# Mutating a minibinder against a sensory rhodopsin transducer

The target is a sensory rhodopsin transducer. Its binding site is built mostly from loops, where hydrophobic side chains lie among charged residues and exposed backbone groups.

Target sequence: MGRLPGAAPPARPGRGVPQPRPGPVAGEGVMAEIGARTWVVSGGRVPFPSHGPEPGFTGFDQLCVLNATDREAELALDFYYEDADPAGPYRLLVGGRRIRHIRVNDLIDPEAVLLDRPYGCVLRSPVPVVVQFLRQDTRLPGTVALTGTMAYPA

Starting design, a 90-residue minibinder: GLLEELRSALENGTEIWVVPKERNEDGEVEQTNVKVIGDPEVELDDDGKEVVRATVEDEDGEEYELTVKASWFPKPSSSSRLSVAVKLDN

Folding the sequences together gives this model.
Amino acid sequence: MGRLPGAAPPARPGRGVPQPRPGPVAGEGVMAEIGARTWVVSGGRVPFPSHGPEPGFTGFDQLCVLNATDREAELALDFYYEDADPAGPYRLLVGGRRIRHIRVNDLIDPEAVLLDRPYGCVLRSPVPVVVQFLRQDTRLPGTVALTGTMAYPA
Amino acid sequence: GLLEELRSALENGTEIWVVPKERNEDGEVEQTNVKVIGDPEVELDDDGKEVVRATVEDEDGEEYELTVKASWFPKPSSSSRLSVAVKLDN
């Protein structure tokens, strides 16, 4: 038995279950976009060699990427050196609402990133992400040096 | 050129390390650390590209010959160690 037509307050005209809008528009309801689409690390250097028990003492440079969007981020990384032509792009995926910790040591396609050499890295993403840079340096026996910084949003 | 720089580095006591890297069956990157212990040579491969051939020693003391693309070698520095990562192609 449905509602009696005259016994309830008049239903407001045109009211039904709100329809979701087709395809959300970028920026709709989002004032605080999380992250940026381009990030730079200018002080890279993959430490080599490593000293100490593996894997815990393996030296590394690492890019830590947070994708807080609902879309997959296809990252493109380019590396710049003092005395060699740039390398890249290195392409990596970070799923929506996921993180990925990318060891620079493990970047070998299209070619291995140089060891123990200064580099800069430009990371580009089609969606906004947040990028942190970490280094674990075990080049001196008996010593661990750790550093972390946010990459620079450009 | 490159050969002269590598031989000079070895004569000056600079250690030269080569670090081949490749993906295993699980897609993880593995590496091997080997030290150059004999005089390196620059040769041409079948495609006419320069390669460096060197006698190397691994961490277990096993000696063997390694050939890698010359373009992968960075310019030697004045440090006590030169290290070069190389991607193994298949």

All structures and binding effects described here are computed, not measured.

At the start, binder W17, V19, N33 and S83 gather around target F48, while binder V19 and A85 cover target L115. Binder K21, R23, V29 and K87 meet target I108, with R23 and K87 also forming salt bridges to target D109. A binder loop reaches target R117 through P74 and K75. Each trial mutates the running best, initially this design.

## Trial 1

Against the target, the P74→Y, P76→W, K87→V variant is predicted to perform far worse than the running best. Binder P74 originally rests on target R117, while P76 has no steady partner. Valine cannot reproduce the salt bridge from binder K87 to target D109, and the aromatic rings may crowd the loop. The variant has no reliable pose in which to check either idea.

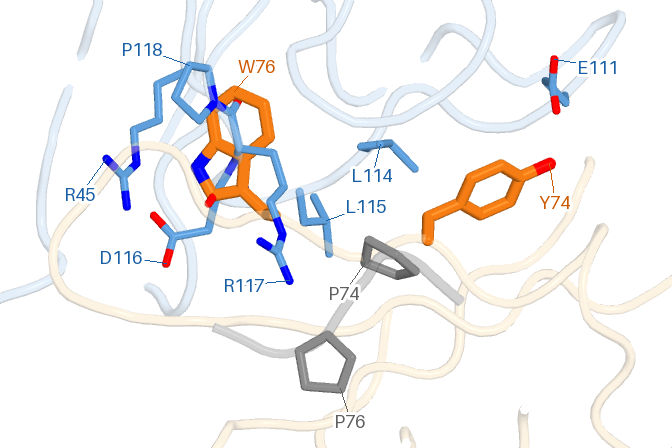
P74→Y and P76→W are overlaid on the earlier pose near target L114, L115 and R117, with old side chains gray, new ones orange and target residues blue. The close-ups each come from a single predicted structure, whose polar contacts are dashed; the discussion ignores those that don't recur across predictions.

## Trial 2

L44→E is expected to weaken the complex greatly. Binder L44, in strand 3, makes no lasting target contact, so the interface does not explain why the variant cannot be placed with confidence. A charge replacing a hydrophobic side chain may disturb the binder's own fold.

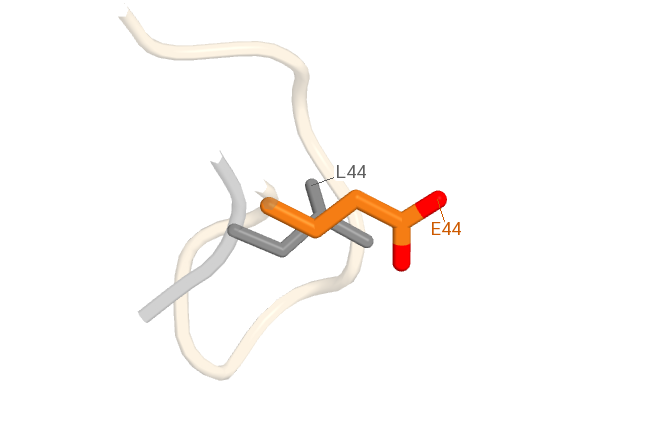
L44→E is overlaid on the earlier pose, with no target residue close enough to draw.

## Trial 3

Versus the running best, the V19→A, L82→F, K87→R variant is predicted to be much the weaker binder. Binder V19 spans target F48 and L115, and alanine would cover less of this nonpolar patch. Binder L82 only grazes target R117, and arginine at 87 keeps the charge that pairs with target D109. The new pose is uncertain, and no single mutation can be blamed.

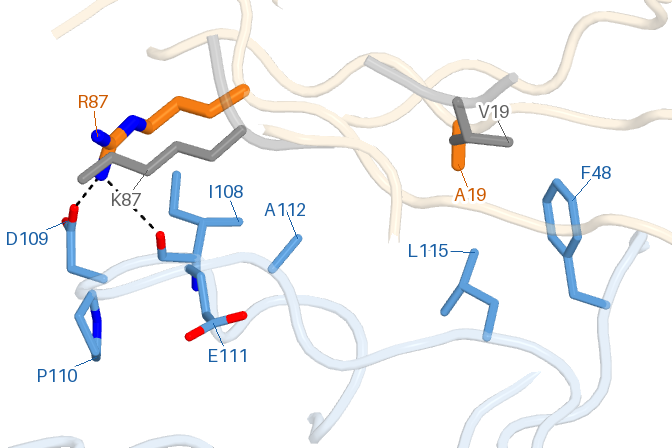
K87→R and V19→A appear with target F48, I108, D109 and L115.

## Trial 4

Consider P74→Q. It is predicted to help binding. In the binder loop, proline lies against target R117, whereas glutamine contacts target L114 and hydrogen-bonds to the backbone of target L115. Its amide offers a hydrogen-bond donor that proline lacks, a plausible source of the gain. This variant becomes the running best.

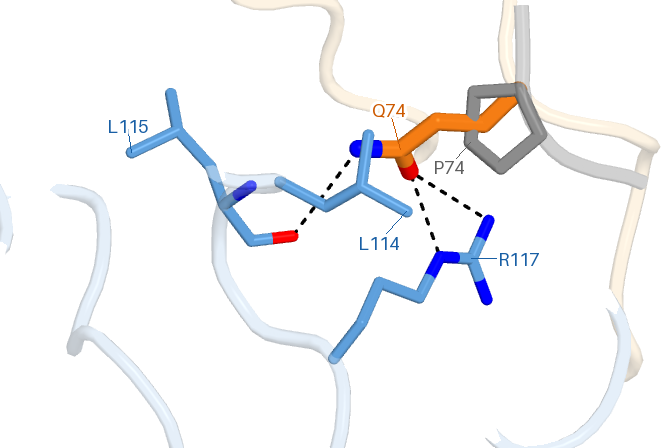
P74→Q appears with target L114, L115 and R117.

## Trial 5

Together, E28→Y, N33→E and E59→K are predicted to make a far looser binder, with no dependable pose. Of these binder positions, only N33 in strand 2 steadily touches the target, at F48. A carboxylate may be costly beside that ring, but the other mutations could equally be responsible.

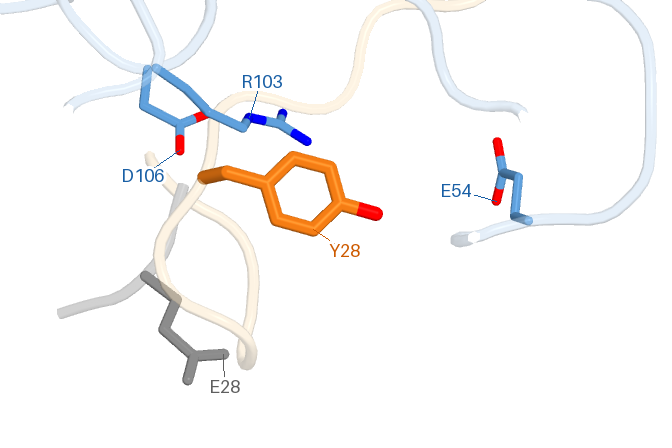
E28→Y is overlaid on the earlier pose with target E54, R103 and D106.

## Trial 6

The N33→E, L82→R, V86→Q variant is computed to perform far worse than the running best. Beforehand, binder N33 leans on target F48, while binder L82 and V86 brush target R117 and A112, respectively. Afterward, no placement is convincing. Repulsion between the new arginine and target R117 is one possible contributor.

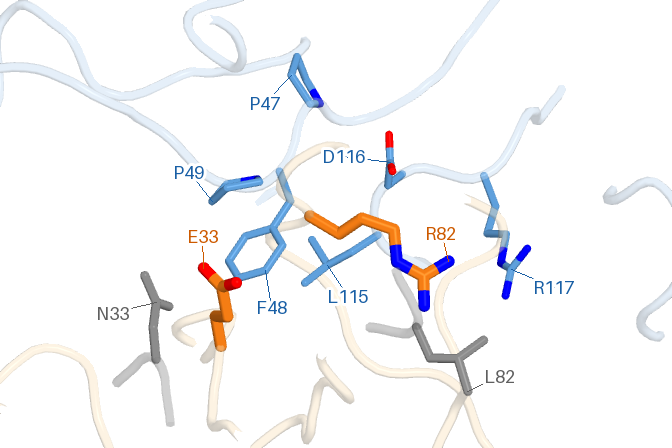
L82→R and N33→E are overlaid on the earlier pose near target F48, D116 and R117.

## Trial 7

S79→T is expected to leave the strength of the complex about unchanged. Binder S79 has no steady partner, and threonine only skims target R45 and D116. Elsewhere, binder S83 loses a contact with target L115. The loop seems to tolerate an added methyl group beside the hydroxyl, but the running best keeps serine.

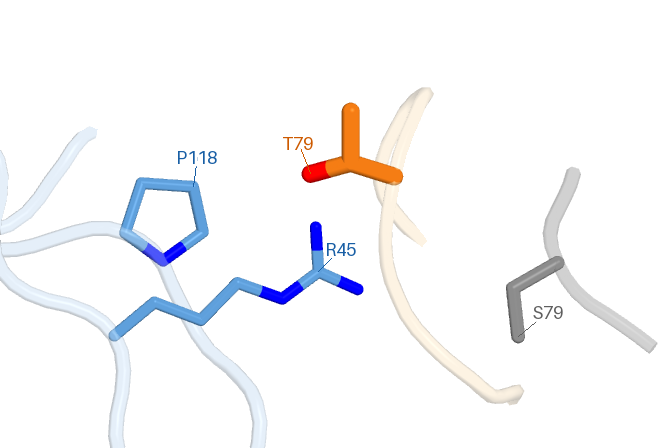
S79→T appears near target R45 and P118, with the old binder overlaid on the new pose.

## Trial 8

Versus the running best, the K21→Q, Q74→W, L82→W variant is modelled as a much weaker binder, and its pose is unresolved. Binder K21 and Q74 had hydrogen-bonded to the target backbone at N105 and L115, respectively. Both bonds are put at risk, and tryptophan may be too bulky where binder L82 approaches target R117.

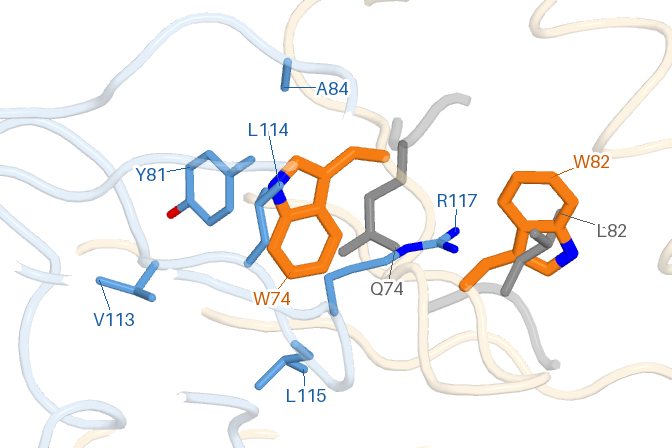
Q74→W and L82→W are overlaid on the earlier pose near target L114, L115 and R117.

## Trial 9

Take Q74→I, R81→Q and V86→T. Together they severely hurt predicted binding, leaving no trustworthy pose. Isoleucine's side chain cannot make the hydrogen bond from binder Q74 to target L115. Binder R81's packing against target P49 and binder V86's light touch on target A112 may also change, so the causes cannot be separated.

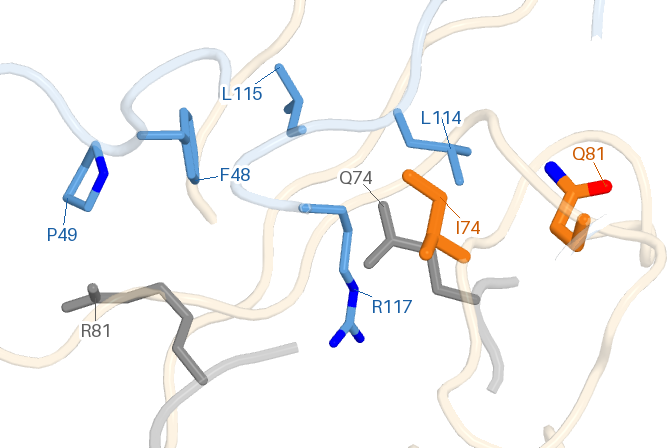
R81→Q and Q74→I are overlaid on the earlier pose near target P49, L114 and L115.

## Trial 10

K21→Y, N33→V and K75→N are expected to make the binder far looser. Binder K21 had engaged target N105 and I108, N33 had touched target F48, and K75 had bonded to target R117 through its own backbone. Asparagine could preserve that last bond in principle, so the two strand mutations seem likelier causes, although no clear pose confirms this.

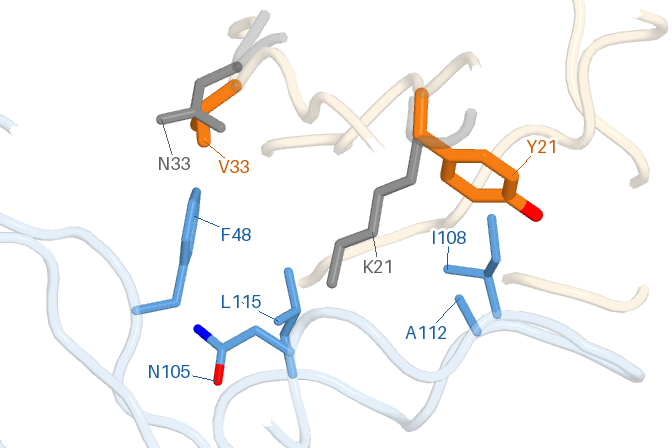
K21→Y and N33→V are overlaid on the earlier pose near target F48, N105 and I108.

## Trial 11

Against the target, the Q31→V, R81→L, A85→Y variant is predicted to perform far worse, and it finds no settled position. In the running best, binder Q31 grazes target F48, R81 meets target P49, and A85 fits against target L115. A tyrosine ring may not fit where a methyl group suffices, but that mutation is not tested alone.

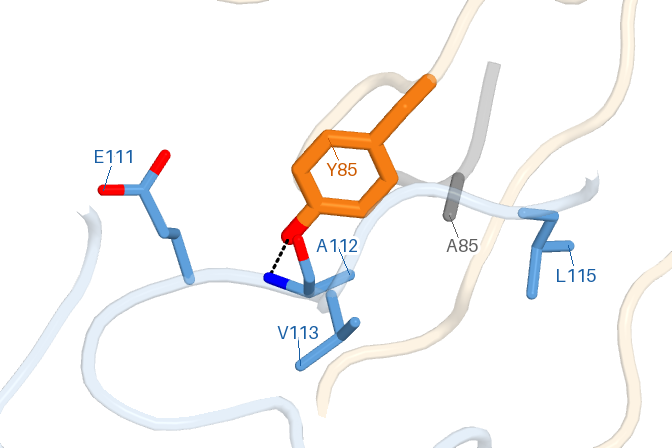
A85→Y appears with target E111, A112, V113 and L115.

## Trial 12

L82→R alone is expected to weaken the complex greatly. Binder L82 makes only slight contact with target R117, yet the variant has no reliable pose. Like charges may repel, or leucine may help shape the binder loop. This mutation could account for trial 6 by itself.

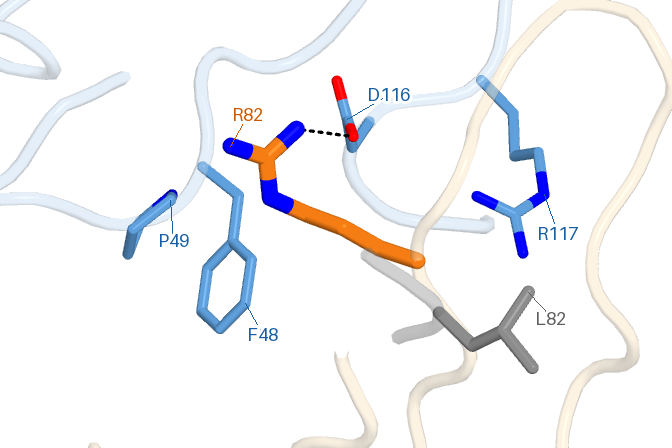
L82→R appears with target F48, P49, D116 and R117.

## Trial 13

Versus the running best, the N33→Q, Q74→E, D89→I variant is predicted to bind far more weakly, with an uncertain pose. The side chain beside target F48 grows longer, while binder D89 has no regular contact to lose. Glutamate at 74 resembles glutamine in shape but lacks its donor, which may cost the bond to the backbone of target L115.

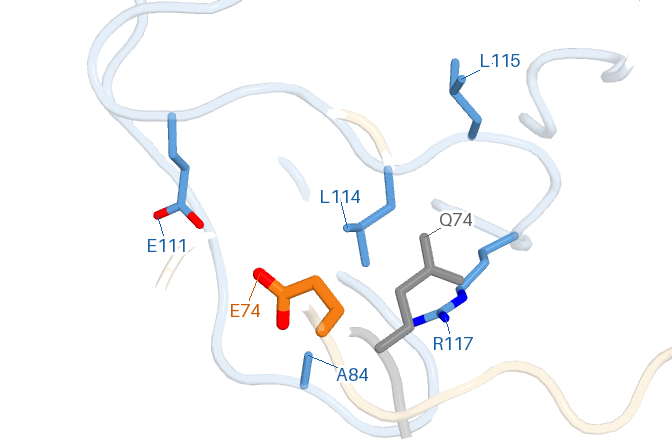
Q74→E appears with target L114, L115 and R117.

## Trial 14

Now consider E28→Y alone. It sharply hurts predicted binding. Binder E28, in strand 2, has no persistent target contact, and the variant cannot be placed reliably, so contacts offer no explanation. The mutation could account for trial 5, leaving its two companions there unjudged.

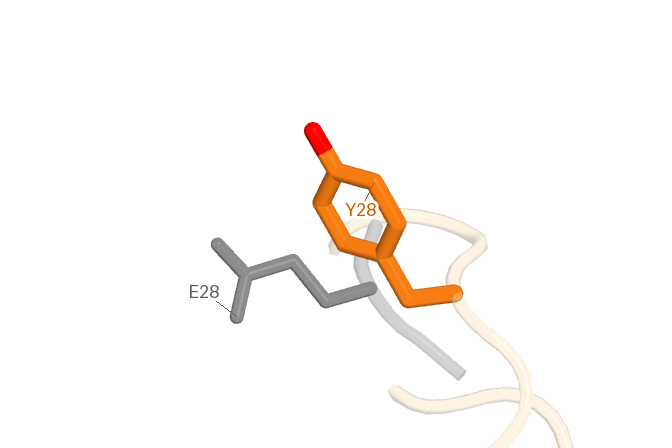
E28→Y is overlaid on the earlier pose, with no target residue near enough to show.

## Trial 15

V29→E is predicted to make a much looser binder, without a credible pose. Binder V29, in strand 2, sits against target D106 and I108. Glutamate would put a negative charge beside both an aspartate and a hydrophobic side chain, probably a poor match for each. The running best still carries only P74→Q.

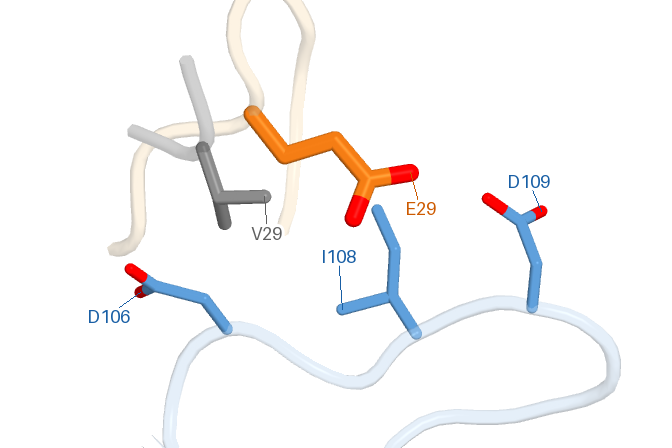
V29→E is overlaid on the earlier pose near target D106, I108 and D109.

## Trial 16

Against the target, the E59→K, S77→N, V86→Q variant is predicted to perform far better than the running best. In strand 6, binder V86 only brushed target A112, whereas Q86 lies against target A112 and L115 and hydrogen-bonds to the backbone of target V113. In the loop, binder S77 grazed target R117, whereas N77 hydrogen-bonds to target D83. Binder position 59 has no steady contact before or after.

The pose also shifts. Binder S79 gains a hydrogen bond to target E82 and contact with target P118, and binder S80 meets target D116. Binder S83 leaves target L115, while binder K87 loses target I108 and its salt bridge to target D109. The added amides plausibly suit the exposed polar groups of the target's loops, though no mutation can be credited alone. All three are carried forward.

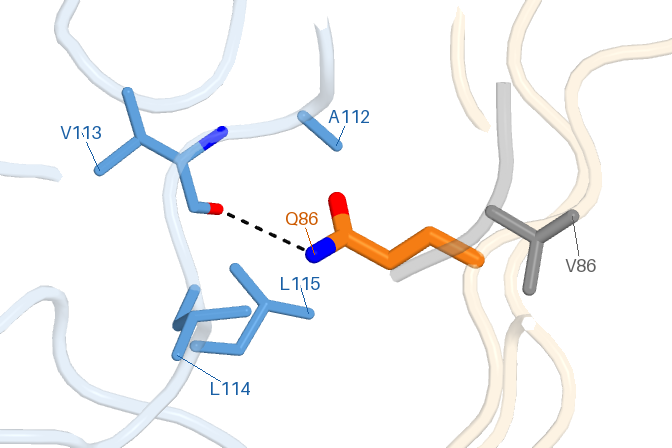
V86→Q appears with target A112, V113, L114 and L115.

## Trial 17

S79→I is expected to weaken the complex greatly, and no dependable pose remains. Binder S79 now hydrogen-bonds to target E82, touches target P118 and bonds through its backbone to target R45. Isoleucine removes the hydroxyl and adds bulk, either of which may matter. Threonine kept the hydroxyl and was tolerated, although that was before the pose shifted.

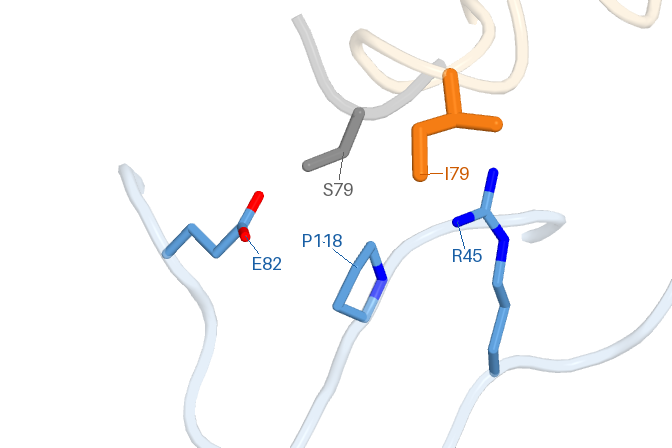
S79→I is overlaid on the earlier pose near target R45, E82 and P118.

## The final design

The overall best comes from trial 16 and carries E59→K, P74→Q, S77→N and V86→Q. It is predicted to bind far better than the starting design, and its interface is modelled with confidence.

Final sequence: GLLEELRSALENGTEIWVVPKERNEDGEVEQTNVKVIGDPEVELDDDGKEVVRATVEDKDGEEYELTVKASWFQKPNSSSRLSVAQKLDN

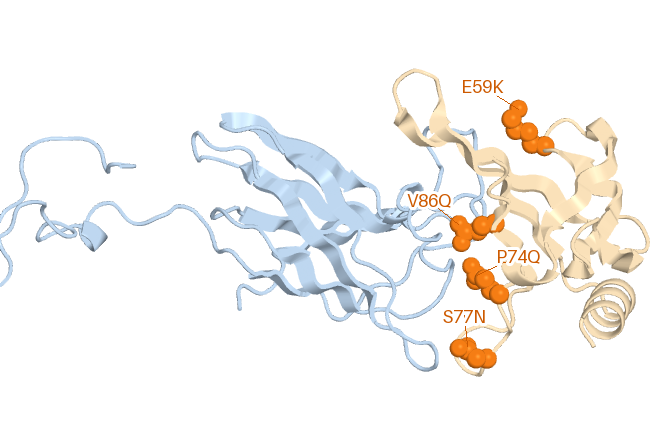
The final complex shows the target in pale blue and the binder in pale orange, with side chains that differ from the start as orange spheres.

## What this target wants from a binder

The predictions favor nonpolar cover for target F48, I108 and L115. Binder W17, V19, L82 and V84 supply it at target F48, with V19 also reaching target L115, while binder V29 and L88 join R23 at target I108.

Around this patch, the favored design hydrogen-bonds to the target backbone: binder K21 to target N105, Q74 to target L115, and Q86 to target V113. Of these, only glutamine at 74 shows a predicted benefit in isolation. Small, neutral polar side chains meet the target's acids, with binder N33, N77, S79 and S80 bonding to target E54, D83, E82 and D116, respectively.

Single mutations argue against glutamate at binder position 29, arginine at 82 and isoleucine at 79. The predictions also favor keeping binder E28 and L44, although neither steadily touches the target. Every variant that adds an aromatic ring fares far worse, but most carry other mutations too, so avoiding extra aromatic bulk is the more tentative lesson.